# Side-chain swaps in a nanobody against biotin carboxylase

The target was bacterial biotin carboxylase, possibly a single domain of it.

Target sequence: MNEIAADCAATVWKVVVAPGDQVTEGDVLMILESMKMEIPIEAEDDGVVAEVHVAAGSVVSSGDLLVTLED

Starting nanobody (numbered sequentially, not by an antibody scheme): EVQLLESGGGLVQPGGSLRLSCAASGFTFSKRYISWVRQAPGKGPEWVSGISGRKKIGYYADSVKGRFTISRDNSKNTLYLQMNSLRAEDTAVYYCAKLLSSSSDGEPSWYRGQGTLVTVSS

In silico complex, binder last:
């Protein structure tokens, strides 16, 4: 289980994946927006999306859980 | 060390076209999301477009959608921005950028090059 959390306060602009999707290292999982700049959240390893904890429009803080991946 | 070098800027009339290039090194280019960001005189940076690594899926700000096309050549470690139907408001220094994780203070940071100036003027 690999958990991906926000590194900073942001708003979720777009969620690109859904539970069950296969991803590879480098794939964009979602895009956050902070201060008019886009922040891509990328997979660090291959995996399958287990859960998406946020939706477009969600406000997140540093440490908030975004996505859980299964190996 | 990450290095990004932009080129292709210049002076162009409204309605014209330019193609920007960005030479990248110091990371695995083919795997990483890379973006174009612009900064007009006296304004803060504005994200323009980004593209995913292997799948090459492009994303665009509403202000440029339909006029700009982002692309990449992973064999040459090069990012491109094709700009068509240029307008005076597109005048800015254009940077290619790779996002760093931000610190605990909540401000993100980017690697970017020196930029390439695009001036759209009649």
């Amino acid at each position: 289980m690999n958990e991906i959390a926000a590194d900073c306060a942001a708003t979720v602009w777009k969620v690109v994946v859904a539970p069950g999707d296969q991803v590879t290292e480098g794939d964009v999982l979602m895009i956050l927006e902070s201060m008019k700049m886009e922040i891509p959240i990328e997979a660090e390893d291959d995996g399958v999306v287990a859960e998406v904890h946020v939706a477009a429009g969600s406000v997140v803080s540093s440490g908030d859980l975004l996505v859980t991946l299964e190996d | 060390e990450v290095q990004l070098l932009e080129s292709g800027g210049g002076l162009v009339q409204p309605g014209g076209s330019l193609r920007l290039s960005c030479a990248a090194s110091g990371f695995t280019f083919s795997k990483r999301y890379i973006s174009w960001v612009r900064q007009a005189p006296g304004k803060g940076p504005e994200w323009v477009s980004g593209i995913s690594g292997r799948k090459k899926i492009g994303y665009y700000a509403d202000s440029v959608k339909g006029r700009f096309t982002i692309s990449r050549d992973n064999s040459k470690n090069t990012l491109y921005l094709q700009m068509n139907s240029l307008r005076a408001e597109d005048t800015a220094v254009y940077y290619c950028a790779k996002l760093l994780s931000s610190s605990s203070d909540g401000e993100p940071s980017w690697y970017r090059g020196q930029g390439t100036l695009v001036t759209v003027s009649s």

All structures and binding outcomes described here came from computation, and none was measured.

## 1. K31Y

Swapping K31 in the binder's CDR1 for tyrosine left predicted affinity about the same. The lysine had formed a salt bridge with target E25, whereas the tyrosine only grazed target G26. That salt bridge therefore seemed dispensable, perhaps because binder R32 also paired with E25. The starting design remained the current lead.

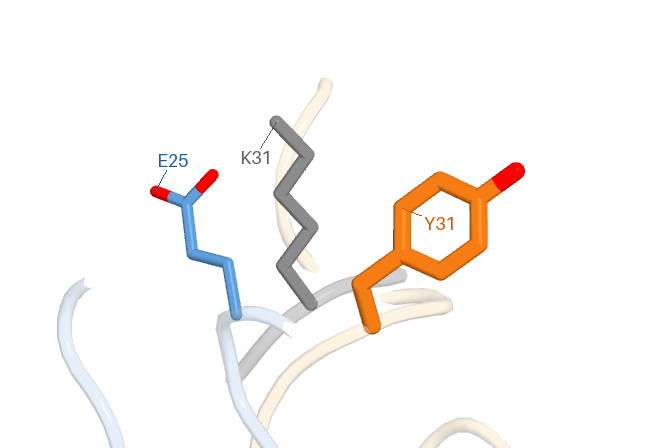
K31Y beside target E25, with the old side chain in gray, the new one in orange and the target's residues in blue. Each close-up shows one of several predicted models, with close polar atoms joined by dashes; a bond that most other predictions lack is treated as absent in the text.

## 2. S102P

The CDR3 swap S102P made no appreciable difference to the modelled interaction. Serine had made only glancing contact with target D7, and proline rested more fully against it. A nonpolar ring has little to offer a carboxylate, which may be why the closer fit earned nothing. The swap was not kept.

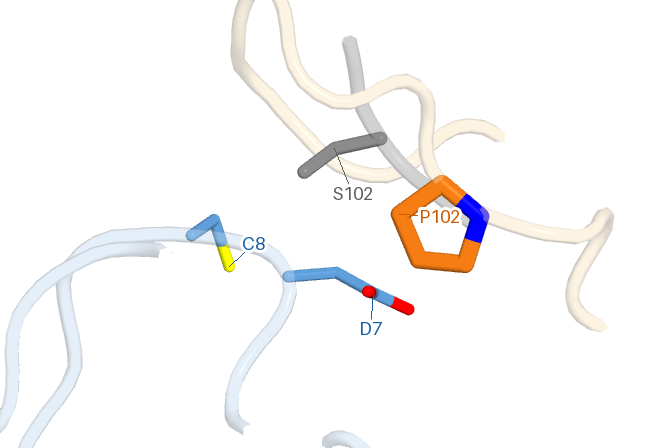
S102P with target D7 and C8.

## 3. L99Y

L99Y, also in CDR3, produced a large predicted gain. Leucine had lain against target I39 and P40, and tyrosine preserved both contacts while adding a hydrogen bond to target D7. Nearby, binder S102 began hydrogen bonding with D7 too, in bonds involving the backbone of each residue. Binder Y33 picked up target I31 and gave up its packing against target E42.

Tyrosine probably suited this spot because its ring could cover the hydrophobic patch while its hydroxyl reached the aspartate, helping to settle CDR3 against that target loop. This mutant became the current lead.

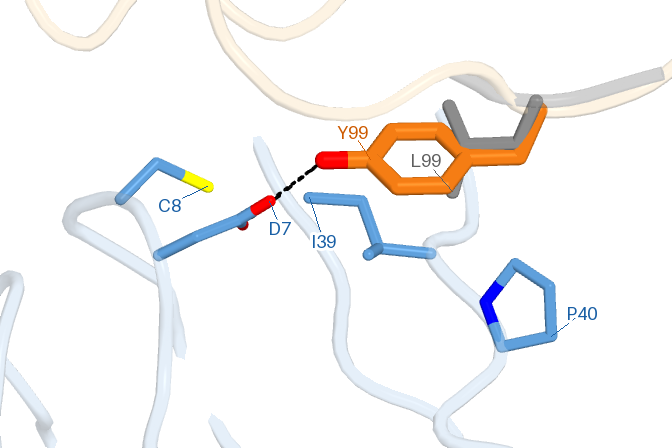
L99Y among target D7, C8, I39 and P40.

## 4. S35N

Predicted affinity decreased with S35N in CDR1. The serine had hydrogen bonded to target E38, but the asparagine hardly met that residue. Although an amide can also donate hydrogen bonds, the larger group probably could not reproduce the geometry of the small hydroxyl. The current lead kept S35.

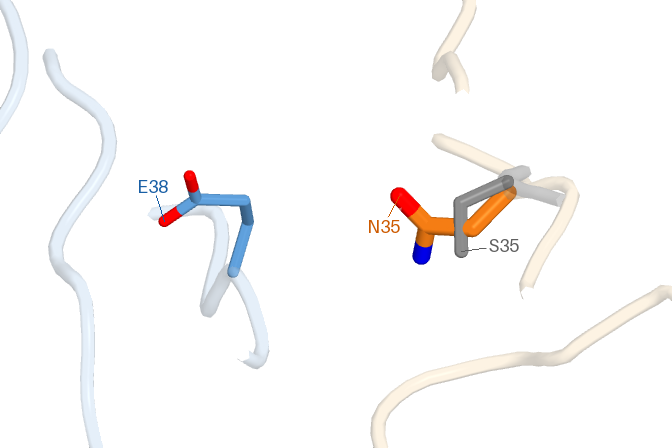
S35N next to target E38.

## 5. K55R

With K55R in CDR2, the modelled interaction held steady. Arginine did what lysine had done, lying against target D27 and forming a salt bridge with it. The site appeared to accept either positive side chain, with no evident benefit from the broader guanidinium group. Lysine was retained.

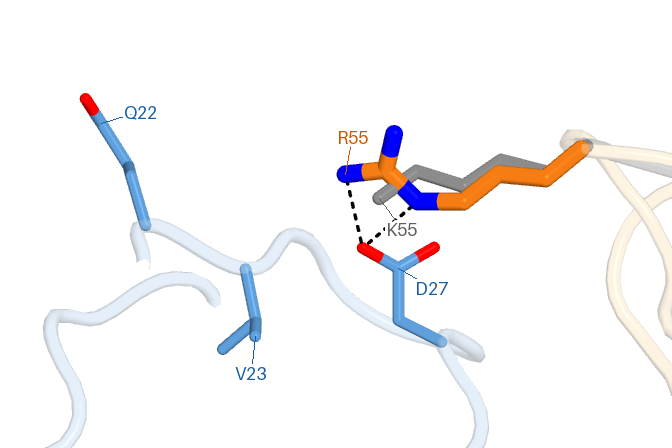
K55R with target Q22, V23 and D27.

## 6. R32N

The CDR1 mutant R32N came out as a predicted loss. Arginine had made a salt bridge with target E25, while the shorter, neutral asparagine found no lasting partner on the target. Neighbouring binder Y33 also lost contact with target I31.

Removing the bridge from K31 to the same glutamate had cost little, so the two basic residues were not equivalent. R32 may have supplied the more useful charge pair, or also helped to position Y33. It stayed in the current lead.

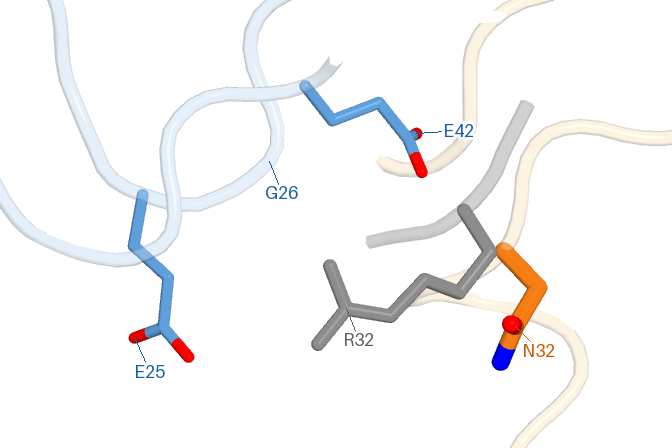
R32N near target E25, G26 and E42.

## 7. K31N and Y59I

Combining K31N in CDR1 with Y59I in CDR2 made the modelled interaction much weaker. N31 gave up the salt bridge with target E25 and merely brushed target E42. Binder Y59 had spread across target W13, K14, V16 and I31. Isoleucine held the last three and added target V28, but no longer reached W13.

Contacts shifted well beyond the swapped sites. Binder W47 lost its backbone-to-backbone hydrogen bond with target K36, and target D7 lost its hydrogen bonds to binder Y99 and the S102 backbone. Binder S35 and K55 gained packing against target E38 and T24, respectively, and binder R54 formed a salt bridge with E25, but these did not compensate.

Since position 31 had tolerated tyrosine, Y59I was the likelier cause, although neither swap was tested alone. Both were dropped.

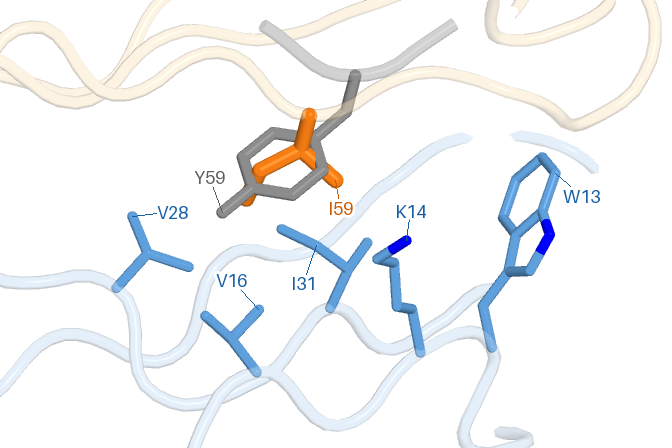
Y59I against target W13, K14, V16, V28 and I31.

## 8. Y33F and S102G

Y33F in CDR1 and S102G in CDR3 together increased predicted affinity. Phenylalanine kept the tyrosine's contacts with target V28, I31 and P40, along with the backbone hydrogen bond to target E42, but no longer touched target E38. Glycine retained the backbone hydrogen bond to target D7 and shed the serine's other contacts there. Binder Y99 now also leaned on D7, while binder Y59 lost contact with target W13.

A ring without a hydroxyl may have better suited the largely nonpolar patch, or glycine may have let CDR3 bring Y99 closer to D7. The gain could not be assigned to either swap, and both were carried into the current lead.

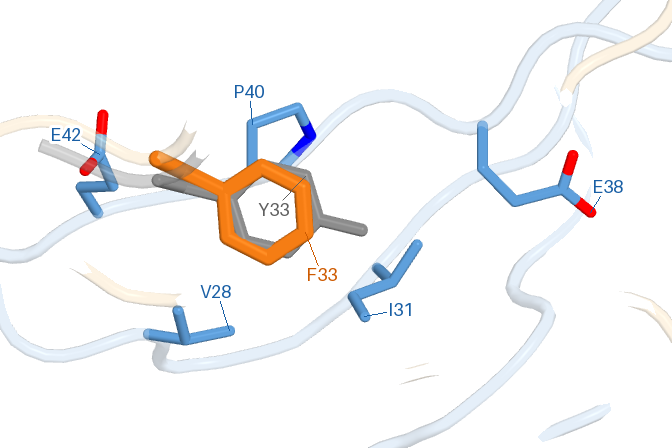
Y33F with target V28, I31, E38, P40 and E42.

## 9. W110Y

The modelled interaction got weaker when W110 in CDR3 became tyrosine. Tryptophan had covered target M37, E38 and I39. Tyrosine stayed packed only against M37, though it added a hydrogen bond to the E38 backbone. Elsewhere, binder Y59 regained target W13 and binder Y99 lost its packing against target D7. The new hydrogen bond apparently could not replace the broad surface of the indole, and the swap was discarded.

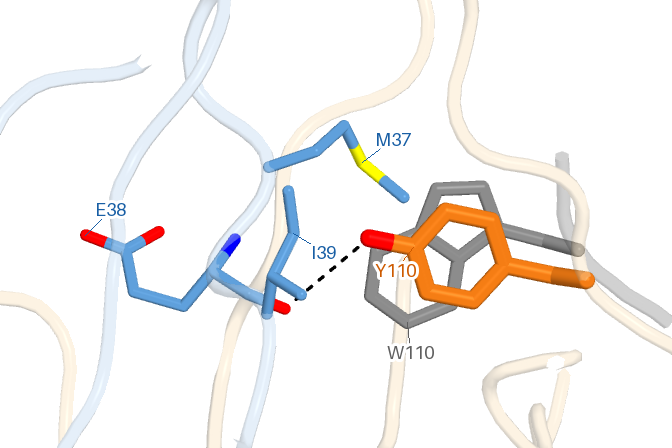
W110Y beside target M37, E38 and I39.

## 10. S101H

S101H in CDR3 gave neither a predicted gain nor a loss. Histidine, like serine, only skimmed target D7. The extra bulk found no new partner, which probably explained the flat result. The current lead was unchanged.

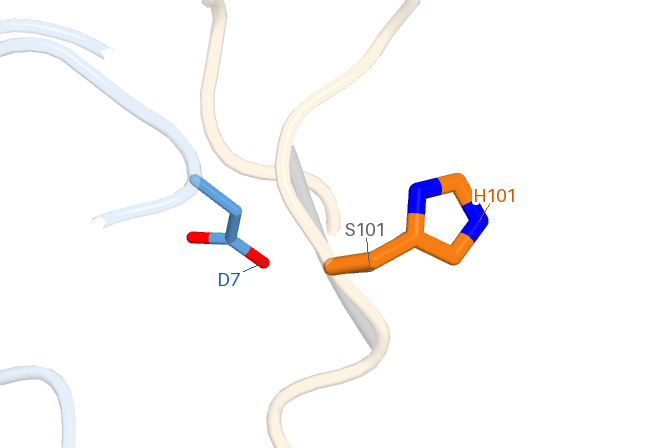
S101H near target D7.

## 11. S101K

Lysine at the same position, S101K, strengthened the modelled interaction. In place of serine's faint contact with target D7, it formed a salt bridge with target E44. A long, flexible side chain with a positive tip could presumably engage a carboxylate that serine and the shorter, mostly neutral histidine could not. S101K joined the current lead.

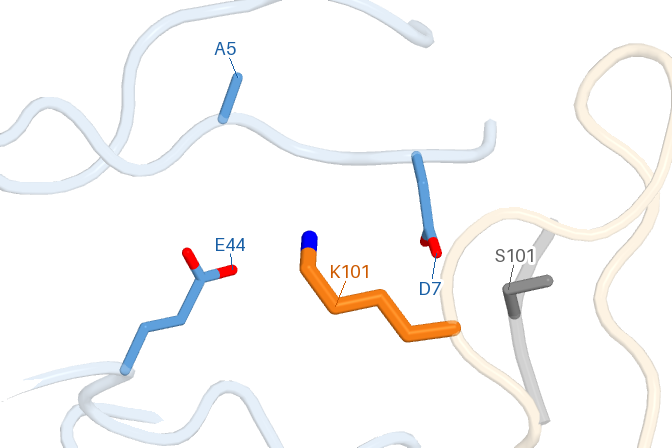
S101K with target A5, D7 and E44.

## 12. P108E

A predicted loss followed the CDR3 swap P108E. Proline had nestled against target C8 and I39. Glutamate kept I39 and both touched and hydrogen bonded to target S34, but let go of C8, while binder F33 lost target I31. Giving up proline's rigidity may have loosened the loop, and a negative charge was probably a poor match for this acidic target. Proline was kept.

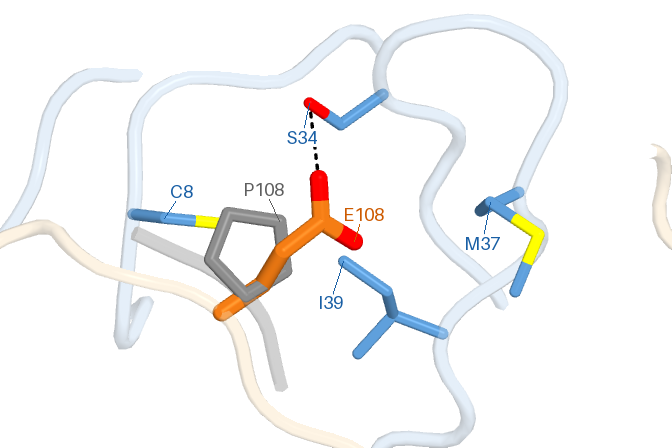
P108E among target C8, S34, M37 and I39.

## 13. W110Y

W110Y was tried on the current lead, now carrying K101, and predicted affinity decreased again. As before, tyrosine held target M37 and hydrogen bonded to the backbone of target E38, but surrendered the packing against E38 and I39. Binder Y99 again stopped resting on target D7. The repeat suggested that the preference for tryptophan held with either serine or lysine at position 101. W110 stayed.

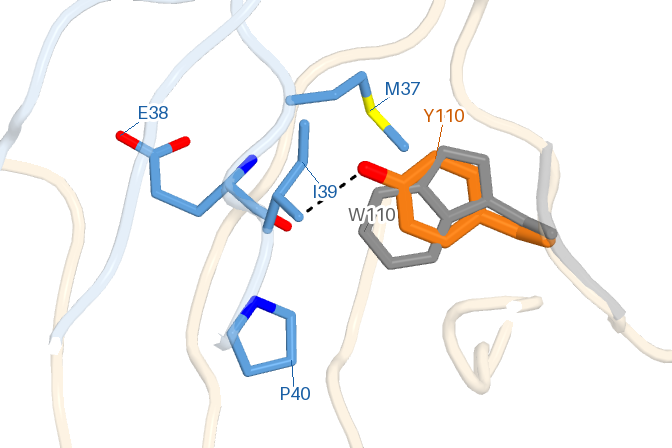
W110Y with target M37, E38, I39 and P40.

## 14. K31L and W110Y

Pairing K31L with W110Y weakened the modelled interaction. Leucine replaced the salt bridge to target E25 with marginal contacts to target E25, G26 and E42. Y110 made the same trade of packing for a hydrogen bond to the target E38 backbone, and binder Y99 once more lost its packing against target D7.

W110Y alone had been enough to cause a predicted loss, so this mutant showed only that K31L did not rescue it. Neither swap was carried forward.

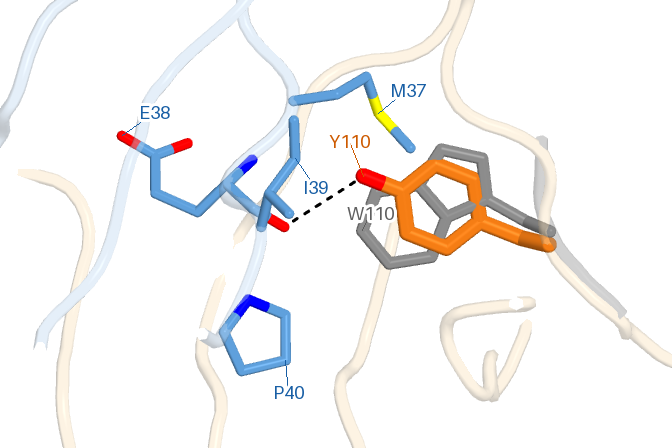
The W110Y swap of the double mutant, with target M37, E38, I39 and P40.

## 15. F33W

Enlarging the CDR1 ring with F33W lowered predicted affinity. Tryptophan retained the contacts with target V28, I31 and P40 and the backbone hydrogen bond to target E42, losing only the packing against E42. That small difference did not fully explain the result, though the bulkier ring may have fitted the patch less comfortably. The current lead kept F33.

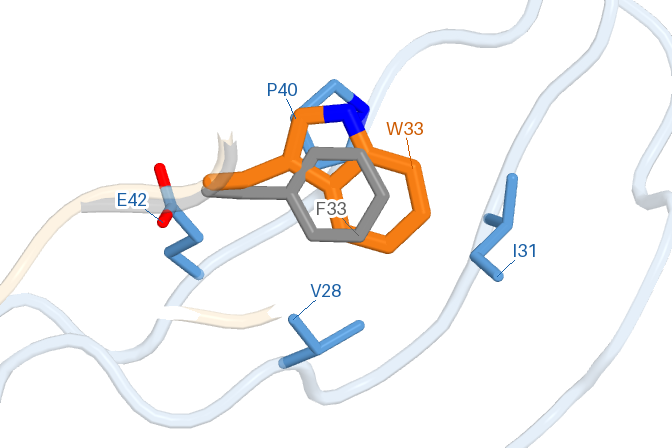
F33W against target V28, I31, P40 and E42.

## 16. Y99W

The CDR3 mutant Y99W brought a predicted loss. Tryptophan still hydrogen bonded to target D7 and covered target I39 and P40, but its packing moved from D7 to target C8. Binder P108 shifted the opposite way, from C8 to D7, and binder G102 lost its backbone hydrogen bond to D7.

An aromatic hydrogen-bond donor was thus not sufficient in itself. The larger ring seemed to disturb the arrangement of CDR3 that tyrosine had supported, and the swap was not kept.

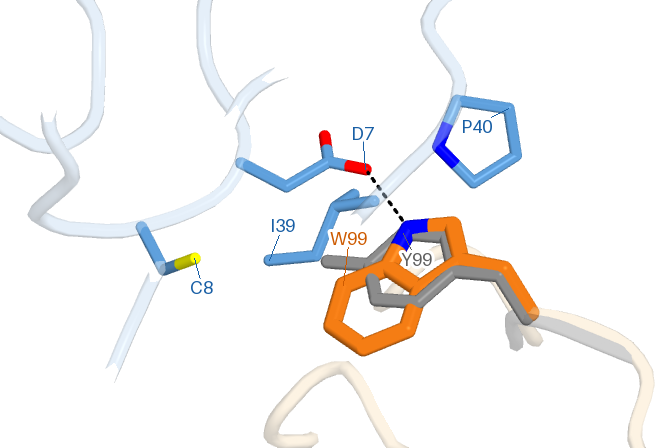
Y99W among target D7, C8, I39 and P40.

## The final design

The best design overall carried Y33F, L99Y, S101K and S102G. Its interface was modelled with confidence, and it represented a large predicted gain over the starting nanobody.

Final sequence: EVQLLESGGGLVQPGGSLRLSCAASGFTFSKRFISWVRQAPGKGPEWVSGISGRKKIGYYADSVKGRFTISRDNSKNTLYLQMNSLRAEDTAVYYCAKYLKGSSDGEPSWYRGQGTLVTVSS

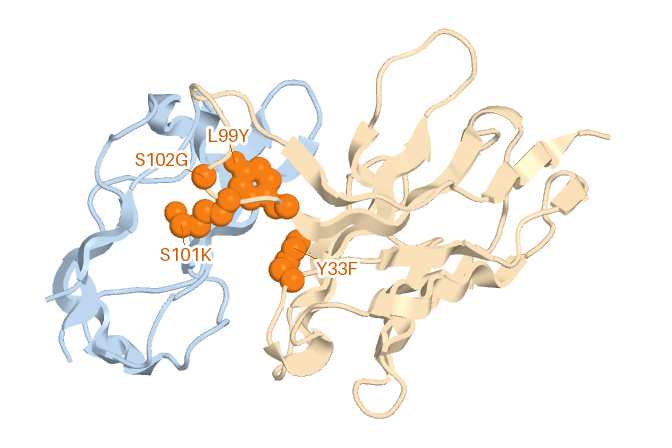
The whole final complex, with the target in pale blue, the binder in pale orange and the side chains that differ from the start as orange spheres.

## What this target wants from a binder

The predictions favored aromatic rings of the appropriate size on the target's hydrophobic strand residues. At binder position 99, tyrosine did best, covering target I39 and P40 while hydrogen bonding to D7. At 33, phenylalanine did better than tryptophan over target V28, I31 and P40, although its advantage over tyrosine was seen only together with glycine at 102. At 110, tryptophan was consistently preferred to tyrosine across target M37, E38 and I39. Binder Y59 and P108 extended this packing, as did the untested framework residues V37, P45 and W47 around target M37.

Around that core, the predictions favored long, positive side chains facing the target's acids: binder R32 at target E25 and E42, and K101 at E44. Lysine and arginine served about equally at 55, opposite target D27, while the charge at 31 appeared optional. Small residues supplied close hydrogen bonds, from binder S35 to target E38 and from the G102 backbone to target D7.

The models argued against enlarging the rings at 33 and 99, shrinking the one at 110, placing asparagine at 32 or 35, putting glutamate at 108, or combining K31N with Y59I. At both 108 and 110, a new hydrogen bond that came at the expense of existing packing ended in a predicted loss.